The target is the DUF1508 domain-containing protein from Sporocytophaga, or possibly one domain of it.

Target sequence: MEFIPKFQITFNNQFNYRLKSTTGKVILSGQGYISQEACRKGIEQVKASAPYDSRYERKNSLNNNQYYFILRSANGDSLGRSEMYYSHEAREEAIDEVSRTAPFSMVEQYADFIF

Starting antibody Fv, numbered sequentially along each chain: VH: QVQLVQSGAEVKKPGSSVKVSCKASGYTFTSYFMHWVRQAPGQGLEWIGYIVPGNGFTEYNQKFKDKATITADESTNTAYMELSSLRSEDTAVYYCARGHPPLDYWGQGTLVTVSS VL: DIQMTQSPSTLSASVGDRVTITCSASSSLKDVHWYQQKPGKAPKLLIYTTNKLQSGVPARFSGSGSGTEFTLTISSLQPDDFATYYCHQTDYSPETFGQGTKVEVK

A model of the two together, with the target as the first chain:
Amino acid sequence: MEFIPKFQITFNNQFNYRLKSTTGKVILSGQGYISQEACRKGIEQVKASAPYDSRYERKNSLNNNQYYFILRSANGDSLGRSEMYYSHEAREEAIDEVSRTAPFSMVEQYADFIF
Amino acid sequence: QVQLVQSGAEVKKPGSSVKVSCKASGYTFTSYFMHWVRQAPGQGLEWIGYIVPGNGFTEYNQKFKDKATITADESTNTAYMELSSLRSEDTAVYYCARGHPPLDYWGQGTLVTVSS
Amino acid sequence: DIQMTQSPSTLSASVGDRVTITCSASSSLKDVHWYQQKPGKAPKLLIYTTNKLQSGVPARFSGSGSGTEFTLTISSLQPDDFATYYCHQTDYSPETFGQGTKVEVK
């Protein structure tokens, strides 16, 4: 079963995005936005940065022996953060997947009850 | 078999515009970047930008953002690049190339000559 | 922008020679790609991701390097190998190419 990679916009006190892979897993999450417009602009910056390896900051948690990354814009702003992974290899696979899928991902239409 | 076939050579006057086409076949058009690269006579290769077919996202070399407009039509598997306000220094061969990110298949090139 | 500087710019060689072309980058890179171009023809991908041979490319071509220094090697030059060679980086936007190395008959 293959999923179509997509950005989902959600709202919980702030707007946020989640990038879902072809397996349905969340591979990148935004940092919260004050409006849907700001969130959509953040997604466009993700698409612009994702193909370029220089935009990924590789990090680890010394306490848990876990690995993650931050995707950054050209000027260094944090655009999104990965899940925690248990190996260097798993983190690098996730980076590769974000790089390959984010530029080709559609943004799922946000629908919420706004009354 | 992957194939990129570009439109034919153009001779243009300064100040005009030109639209070069690149028809793709032999692969899923929306699964790869489509890049444009130019080569002025006797010169090296210069990256212009790319498009993601299907969603329309583009990335440009800042040098060309006011010169080139890249588009794609997924119903015909064709990418386009329009060059505006042509000048003699825009004379070059323009290539389309498929990639992610190595450019693994290239069109035959389109010579655009701008007479001064 | 990342400057990619190839050396030499022109190389005279004979069939059977071992040919080495270098590509120096202005910043550390993860990988480079190499292309061959003959007069009047589009470039052709030879090596991607520094050292991986593109399908259909003869085994006499190889690539290596890391950081700011990368090389393309032709172990025994053949008549079909007289051409211009370009390195290419895709780690940074804008993408950039080296200025090219012309390999010509001695």
């Amino acid at each position: 079963m293959e999923f179509i990679p997509k950005f989902q916009i959600t709202f919980n006190n702030q707007f946020n995005y989640r990038l879902k892979s072809t397996t349905g897993k969340v591979i990148l999450s935004g940092q919260g936005y004050i409006s849907q417009e700001a969130c959509r602009k953040g997604i466009e910056q993700v698409k612009a940065s994702a193909p370029y390896d220089s935009r990924y900051e590789r990090k680890n948690s010394l306490n848990n022996n876990q690995y993650y990354f931050i995707l950054r814009s050209a000027n260094g702003d944090s655009l999104g953060r990965s899940e925690m992974y248990y190996s260097h290899e798993a983190r690098e696979e996730a980076i590769d997947e974000v790089s390959r899928t984010a530029p080709f991902s559609m943004v799922e239409q946000y629908a919420d009850f706004i009354f | 078999q992957v194939q990129l076939v570009q439109s034919g050579a153009e001779v243009k006057k300064p100040g005009s515009s030109v639209k070069v086409s690149c028809k793709a076949s032999g692969y899923t058009f929306t699964s790869y970047f489509m890049h444009w690269v130019r080569q002025a006579p006797g010169q090296g290769l210069e990256w212009i930008g790319y498009i993601v077919p299907g969603n329309g996202f583009t990335e440009y070399n800042q040098k060309f953002k006011d010169k080139a407009t890249i588009t794609a039509d997924e119903s015909t598997n064709t990418a386009y690049m329009e060059l505006s306000s042509l000048r003699s220094e825009d004379t070059a061969v323009y290539y389309c190339a498929r990639g992610h990110p190595p450019l693994d298949y290239w069109g035959q090139g389109t010579l655009v000559t701008v007479s001064s | 922008d990342i400057q990619m500087t190839q050396s030499p710019s022109t190389l005279s060689a004979s069939v059977g020679d071992r040919v080495t072309i270098t590509c120096s980058a202005s910043s550390s890179l993860k990988d480079v790609h190499w292309y061959q171009q003959k007069p009047g023809k589009a470039p052709k991908l030879l090596i991607y991701t520094t050292n991986k041979l593109q399908s259909g490319v003869p085994a006499r071509f190889s690539g290596s390097g890391s950081g700011t220094e990368f090389t393309l090697t032709i172990s025994s030059l053949q008549p079909d190998d007289f051409a211009t060679y370009y390195c290419h980086q895709t780690d940074y936007s804008p993408e950039t190419f080296g200025q090219g190395t012309k390999v010509e008959v001695k």

All structures and outcomes here are computed predictions, and none has been confirmed by experiment.

If heavy Asn55→Leu goes into the binder, is the modelled complex more or less stable?

Prediction: Far less stable. In CDR-H2, heavy Asn55 hydrogen-bonds to the backbone of target Pro103. Leucine is similar in size but has no polar group to make that bond, which probably explains why the mutant cannot be placed reliably on the target. The starting design remains the running best.

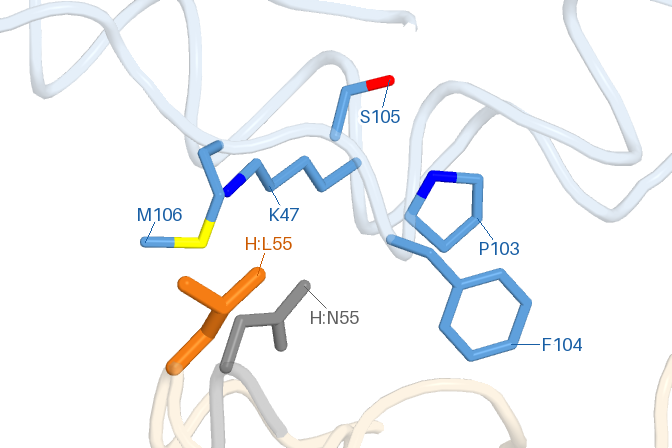
Heavy Asn55→Leu near target Lys47, Pro103 and Phe104, with the old side chain in gray, the new one in orange and target residues in blue. Only one of the repeated predictions is pictured each time, with dashes for its possible hydrogen bonds; only those that persist from model to model count as bonds in the text.

Is heavy Phe33→Val expected to be a gain-of-affinity substitution?

Prediction: No, it reduces affinity. The ring of heavy Phe33, in CDR-H1, rests against target Pro51, Pro103 and Phe104. Valine is also hydrophobic but is probably too short to span this nonpolar patch. The mutant's binding position is uncertain, and phenylalanine stays.

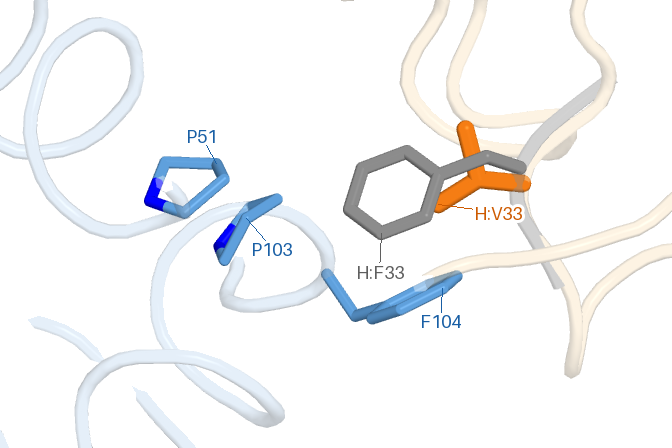
Heavy Phe33→Val with target Pro51, Pro103 and Phe104.

In which direction does light Ser93→Arg push predicted binding?

Prediction: Sharply downward. Light Ser93, in CDR-L3, lies against Tyr52 in a target loop. With arginine, no dependable arrangement of the complex emerges. A long, charged side chain may not fit where the small serine sits, so the edit is dropped.

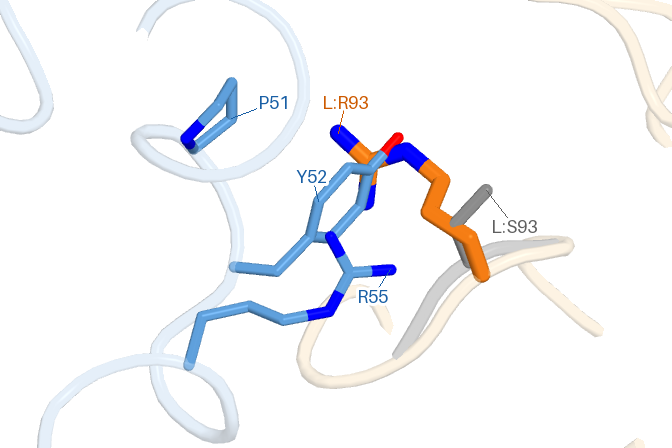
Light Ser93→Arg, laid onto the earlier design's pose, with target Pro51, Tyr52 and Arg55.

Does heavy Phe33→Trp damage the modelled interface?

Prediction: Yes, binding likely suffers badly. Tryptophan keeps the aromatic character that heavy Phe33 presents to target Pro51, Pro103 and Phe104, yet the mutant has no convincing docked position. Since smaller and larger residues both lose, the patch appears to suit the size and shape of phenylalanine, which is retained.

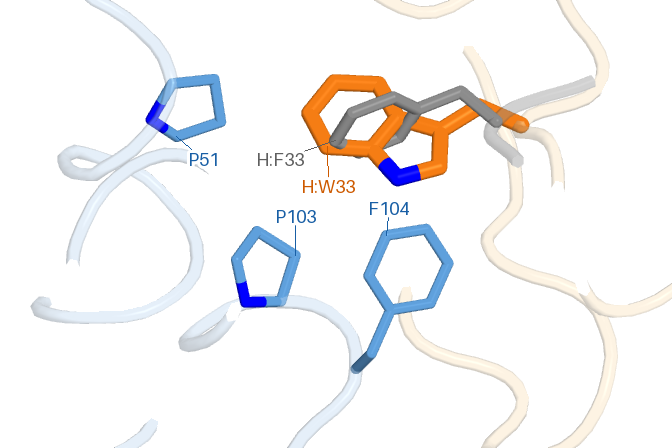
Heavy Phe33→Trp with target Pro51, Pro103 and Phe104.

How should the light Ser93→Leu mutant rank against the running best in predicted binding?

Prediction: Below it. Leucine might seem a good partner for the ring of target Tyr52, which light Ser93 touches, but the complex again becomes uncertain. Charged and nonpolar replacements both lose, suggesting limited room or a need for serine's hydroxyl. Serine stays.

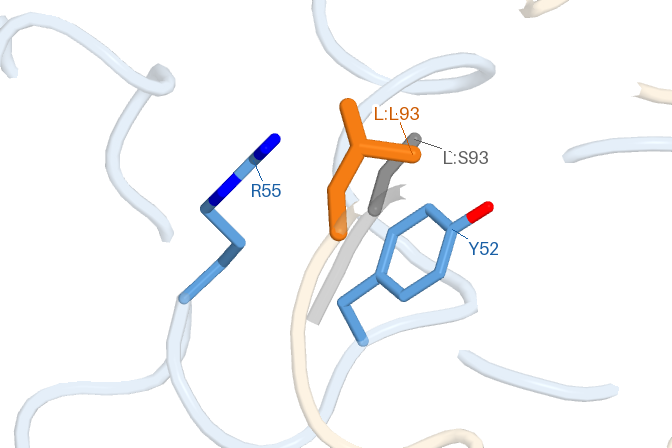
Light Ser93→Leu with target Tyr52 and Arg55.

Does heavy Phe57→Tyr make this antibody a weaker predicted binder?

Prediction: No, binding is about unchanged. Heavy Phe57, in CDR-H2, leans on Lys47 and Ala48 in a target helix. Tyrosine keeps the contact with the alanine but loses the one with the lysine. The added hydroxyl seems tolerated without offering anything, and the edit is not kept.

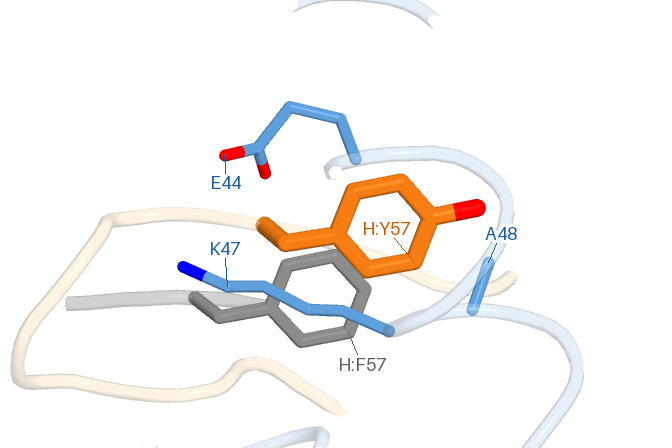
Heavy Phe57→Tyr with target Glu44, Lys47 and Ala48.

With heavy Tyr32→Met in the binder, is the modelled complex more or less stable?

Prediction: Much less stable. Heavy Tyr32, in CDR-H1, only grazes target Phe104, yet the methionine mutant cannot be positioned with confidence. So faint a contact does not explain so large a loss. The running best keeps tyrosine.

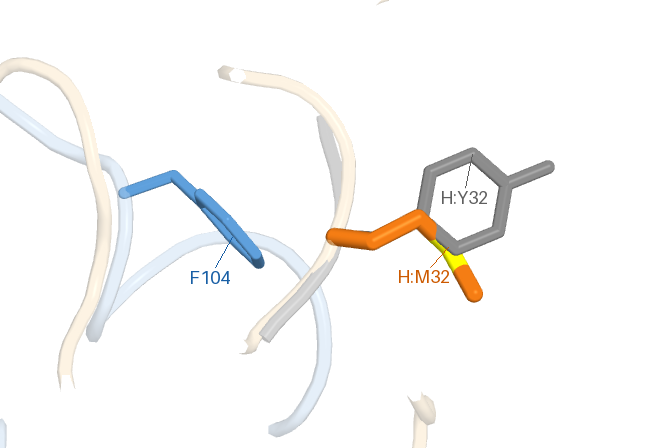
Heavy Tyr32→Met with target Phe104.

Is heavy Asn55→Ile predicted to gain affinity?

Prediction: No, it greatly reduces affinity. Like leucine, isoleucine cannot replace the hydrogen bond from heavy Asn55 to the backbone of target Pro103, and its binding position is just as unresolved. The shared result points to the polar amide as the feature that matters, and asparagine stays.

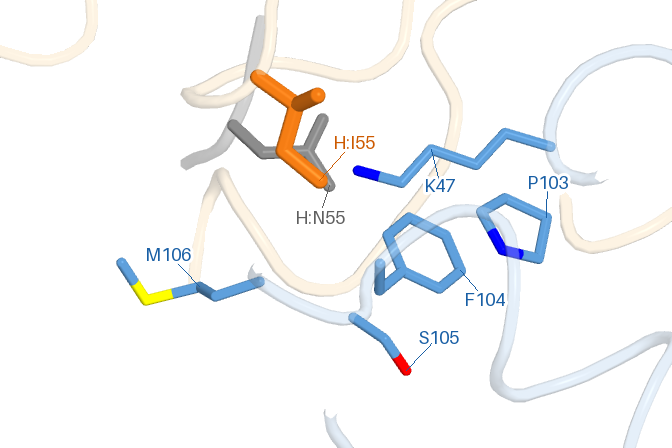
Heavy Asn55→Ile with target Lys47, Pro103 and Phe104.

Which way does heavy Phe57→Met move predicted binding?

Prediction: Upward. Methionine preserves the contacts that phenylalanine makes with target Lys47 and Ala48. Elsewhere, heavy Tyr50 gains a hydrogen bond to target Tyr52, and heavy Glu59 comes to rest against that same residue. A flexible side chain may let this part of the antibody settle closer than either aromatic ring allows. This mutant becomes the running best.

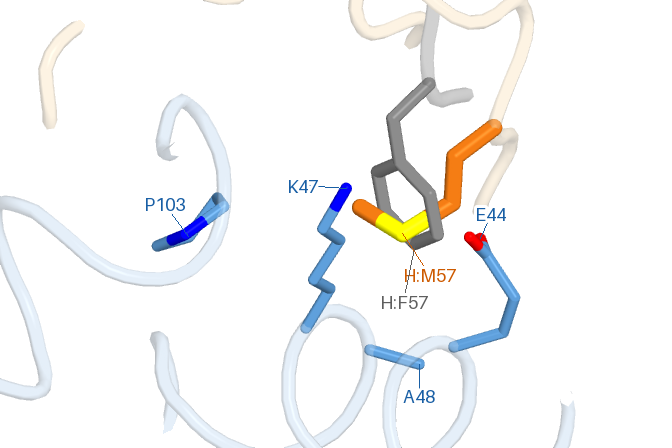
Heavy Phe57→Met with target Glu44, Lys47, Ala48 and Pro103.

Does heavy Thr30→Ile harm the modelled interface?

Prediction: No, binding likely holds. Threonine and isoleucine alike only brush target Phe104 from this CDR-H1 position. The extra hydrophobic surface is probably too far from the target to be useful, and the edit is not carried forward.

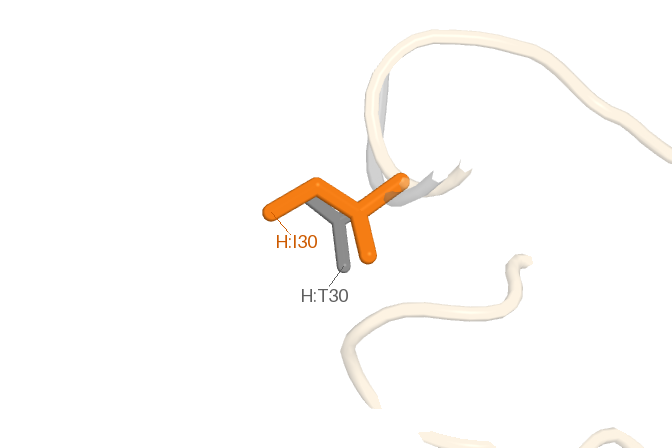
Heavy Thr30→Ile, with no target residue close enough to be drawn.

Where does the light Lys30→Glu mutant stand against the running best in predicted binding?

Prediction: Far below it. Light Lys30, in CDR-L1, lies along target Asp53 and forms a salt bridge with target Glu92, though it is also near the positive target Arg58. Glutamate could complement that arginine, but it would face acidic residues, and their repulsion is the likely reason no trustworthy complex forms. Lysine stays.

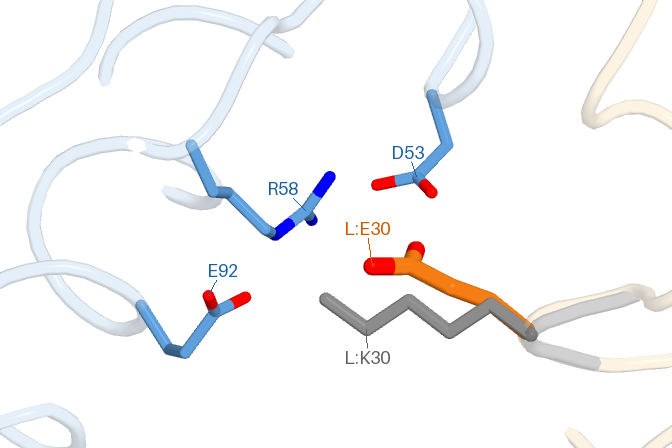
Light Lys30→Glu, laid onto the earlier design's pose, with target Asp53, Arg58 and Glu92.

Does light Asp91→Ser weaken predicted binding?

Prediction: No, it strengthens it. Light Asp91, in CDR-L3, hydrogen-bonds through its backbone to target Asp53 and Ser54, but its side chain presses a negative charge against target Asp53. Serine keeps the backbone bonds and removes that encounter, while light Lys30 regains a salt bridge to target Asp53 seen in the starting design. Relief of repulsion probably accounts for the gain. The edit joins heavy Met57 in the running best.

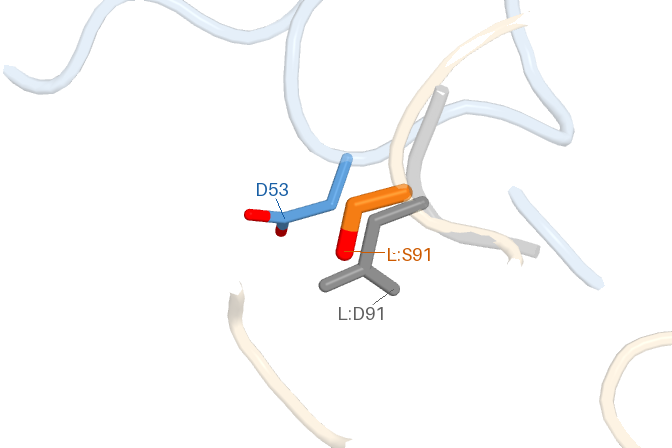
Light Asp91→Ser with target Asp53.

If light Lys30→Leu goes in, does the modelled complex become more or less stable?

Prediction: Far less stable. In the running best, light Lys30 forms salt bridges with target Asp53, Glu92 and Asp96. Leucine loses them all and makes only glancing contact with target Asp53. Removing the charge is costly, as reversing it is, so the attraction to this acidic patch appears to outweigh any repulsion from target Arg58. The edit is dropped.

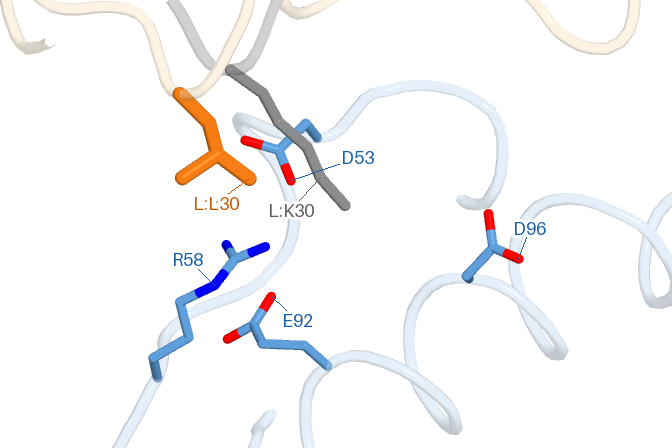
Light Lys30→Leu with target Asp53, Arg58, Glu92 and Asp96.

Is heavy Ser31→Ala expected to raise affinity?

Prediction: No, affinity is essentially unchanged. This CDR-H1 position skims target Phe104 with or without its hydroxyl. The salt bridge between light Lys30 and target Asp96 disappears at no evident cost, suggesting that this particular pairing is dispensable. The running best stands.

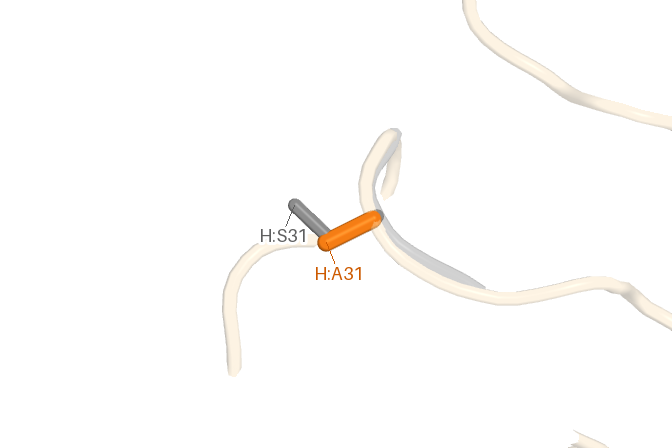
Heavy Ser31→Ala, with no target residue close enough to be drawn.

In which direction does heavy Tyr32→Thr shift predicted binding?

Prediction: Nowhere; it stays about where it is. Threonine has the same marginal contact with target Phe104 as tyrosine, so an aromatic ring seems unnecessary here. The contacts do not show why threonine is tolerated when methionine, tried on the starting design, is not. The edit is not adopted.

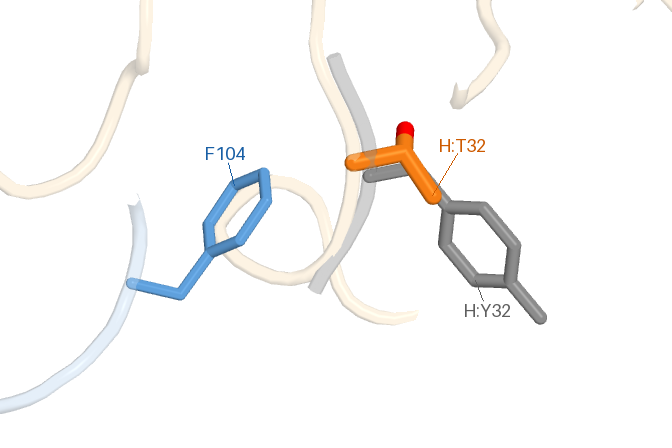
Heavy Tyr32→Thr with target Phe104.

Does heavy Pro101→Arg damage the modelled interface?

Prediction: No, it likely benefits binding. Heavy Pro101, in CDR-H3, has no consistent contact with the target, whereas arginine reaches target Pro51. Light Glu95 also comes up against target Tyr52, while light Lys30 loses its bridge to target Asp96. The arginine forms no salt bridge with the target, so the gain may come from its reach or from freeing the loop of proline's constraint. This mutant becomes the running best.

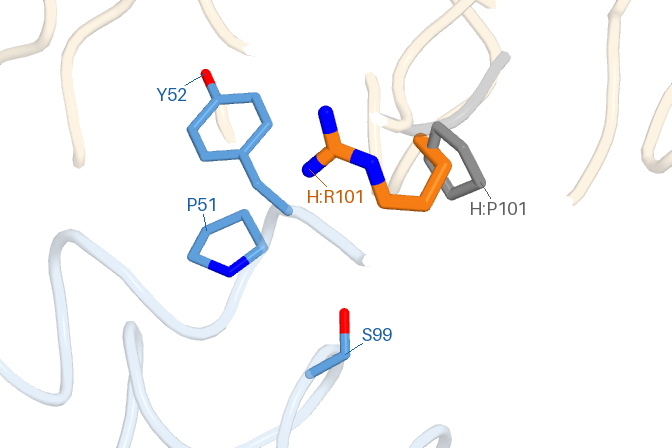
Heavy Pro101→Arg with target Pro51, Tyr52 and Ser99.

How does the heavy Glu59→Ile mutant rank against the running best in predicted binding?

Prediction: About level with it. Heavy Glu59, in CDR-H2, touches target Tyr52, while isoleucine touches target Ala48 instead. One contact seems to compensate for the other, and the negative charge appears inessential. Glutamate is retained.

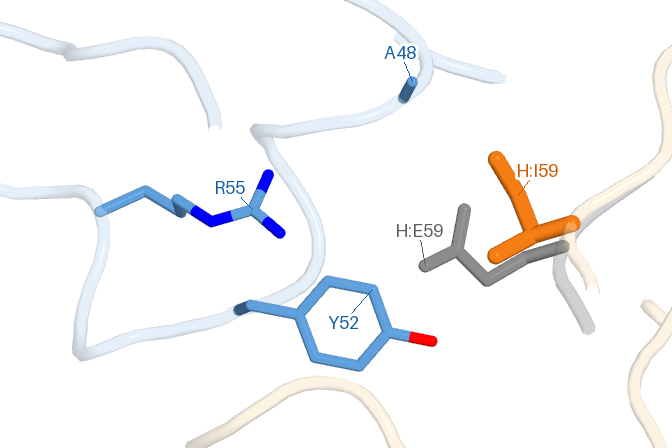
Heavy Glu59→Ile with target Ala48, Tyr52 and Arg55.

The best design overall carries heavy Phe57→Met, light Asp91→Ser and heavy Pro101→Arg. It is predicted to bind far better than the starting design, and its interface is modelled with confidence.

Final sequence: VH: QVQLVQSGAEVKKPGSSVKVSCKASGYTFTSYFMHWVRQAPGQGLEWIGYIVPGNGMTEYNQKFKDKATITADESTNTAYMELSSLRSEDTAVYYCARGHRPLDYWGQGTLVTVSS VL: DIQMTQSPSTLSASVGDRVTITCSASSSLKDVHWYQQKPGKAPKLLIYTTNKLQSGVPARFSGSGSGTEFTLTISSLQPDDFATYYCHQTSYSPETFGQGTKVEVK

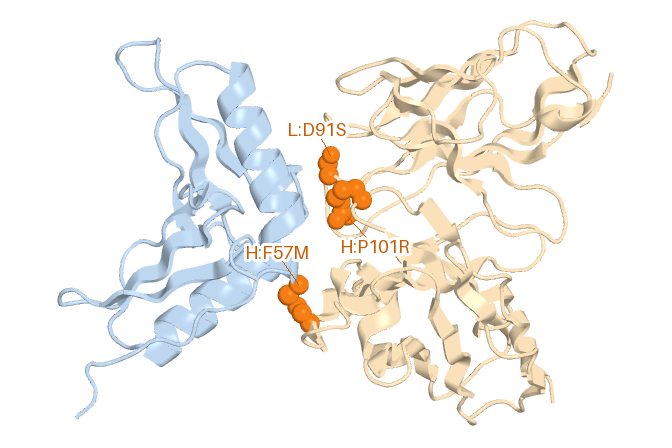
The whole final complex, with the target in pale blue, the binder in pale orange and the side chains that differ from the start as orange spheres.

Against the target's nonpolar patch of Pro51, Pro103 and Phe104, the predictions favor phenylalanine at heavy 33 over a smaller or larger side chain. They favor asparagine at heavy 55, bonded to the backbone of target Pro103, flexible methionine at heavy 57 against target Lys47 and Ala48, and arginine at heavy 101 reaching target Pro51. Heavy Val52 and His100, which are not varied, also meet target Phe104.

Around target Asp53 and Glu92, the predictions favor a positive lysine at light 30 and a small, neutral serine at light 91, whose backbone bonds to target Asp53 and Ser54. Beside target Tyr52, they favor keeping serine at light 93. The substitutions tried at heavy 30, 31 and 59 make little difference.

The choices to avoid, on these predictions, are aliphatic replacements for heavy Asn55, bulky residues at light 93, methionine at heavy 32, loss of the positive charge at light 30, and acidic side chains facing target Asp53.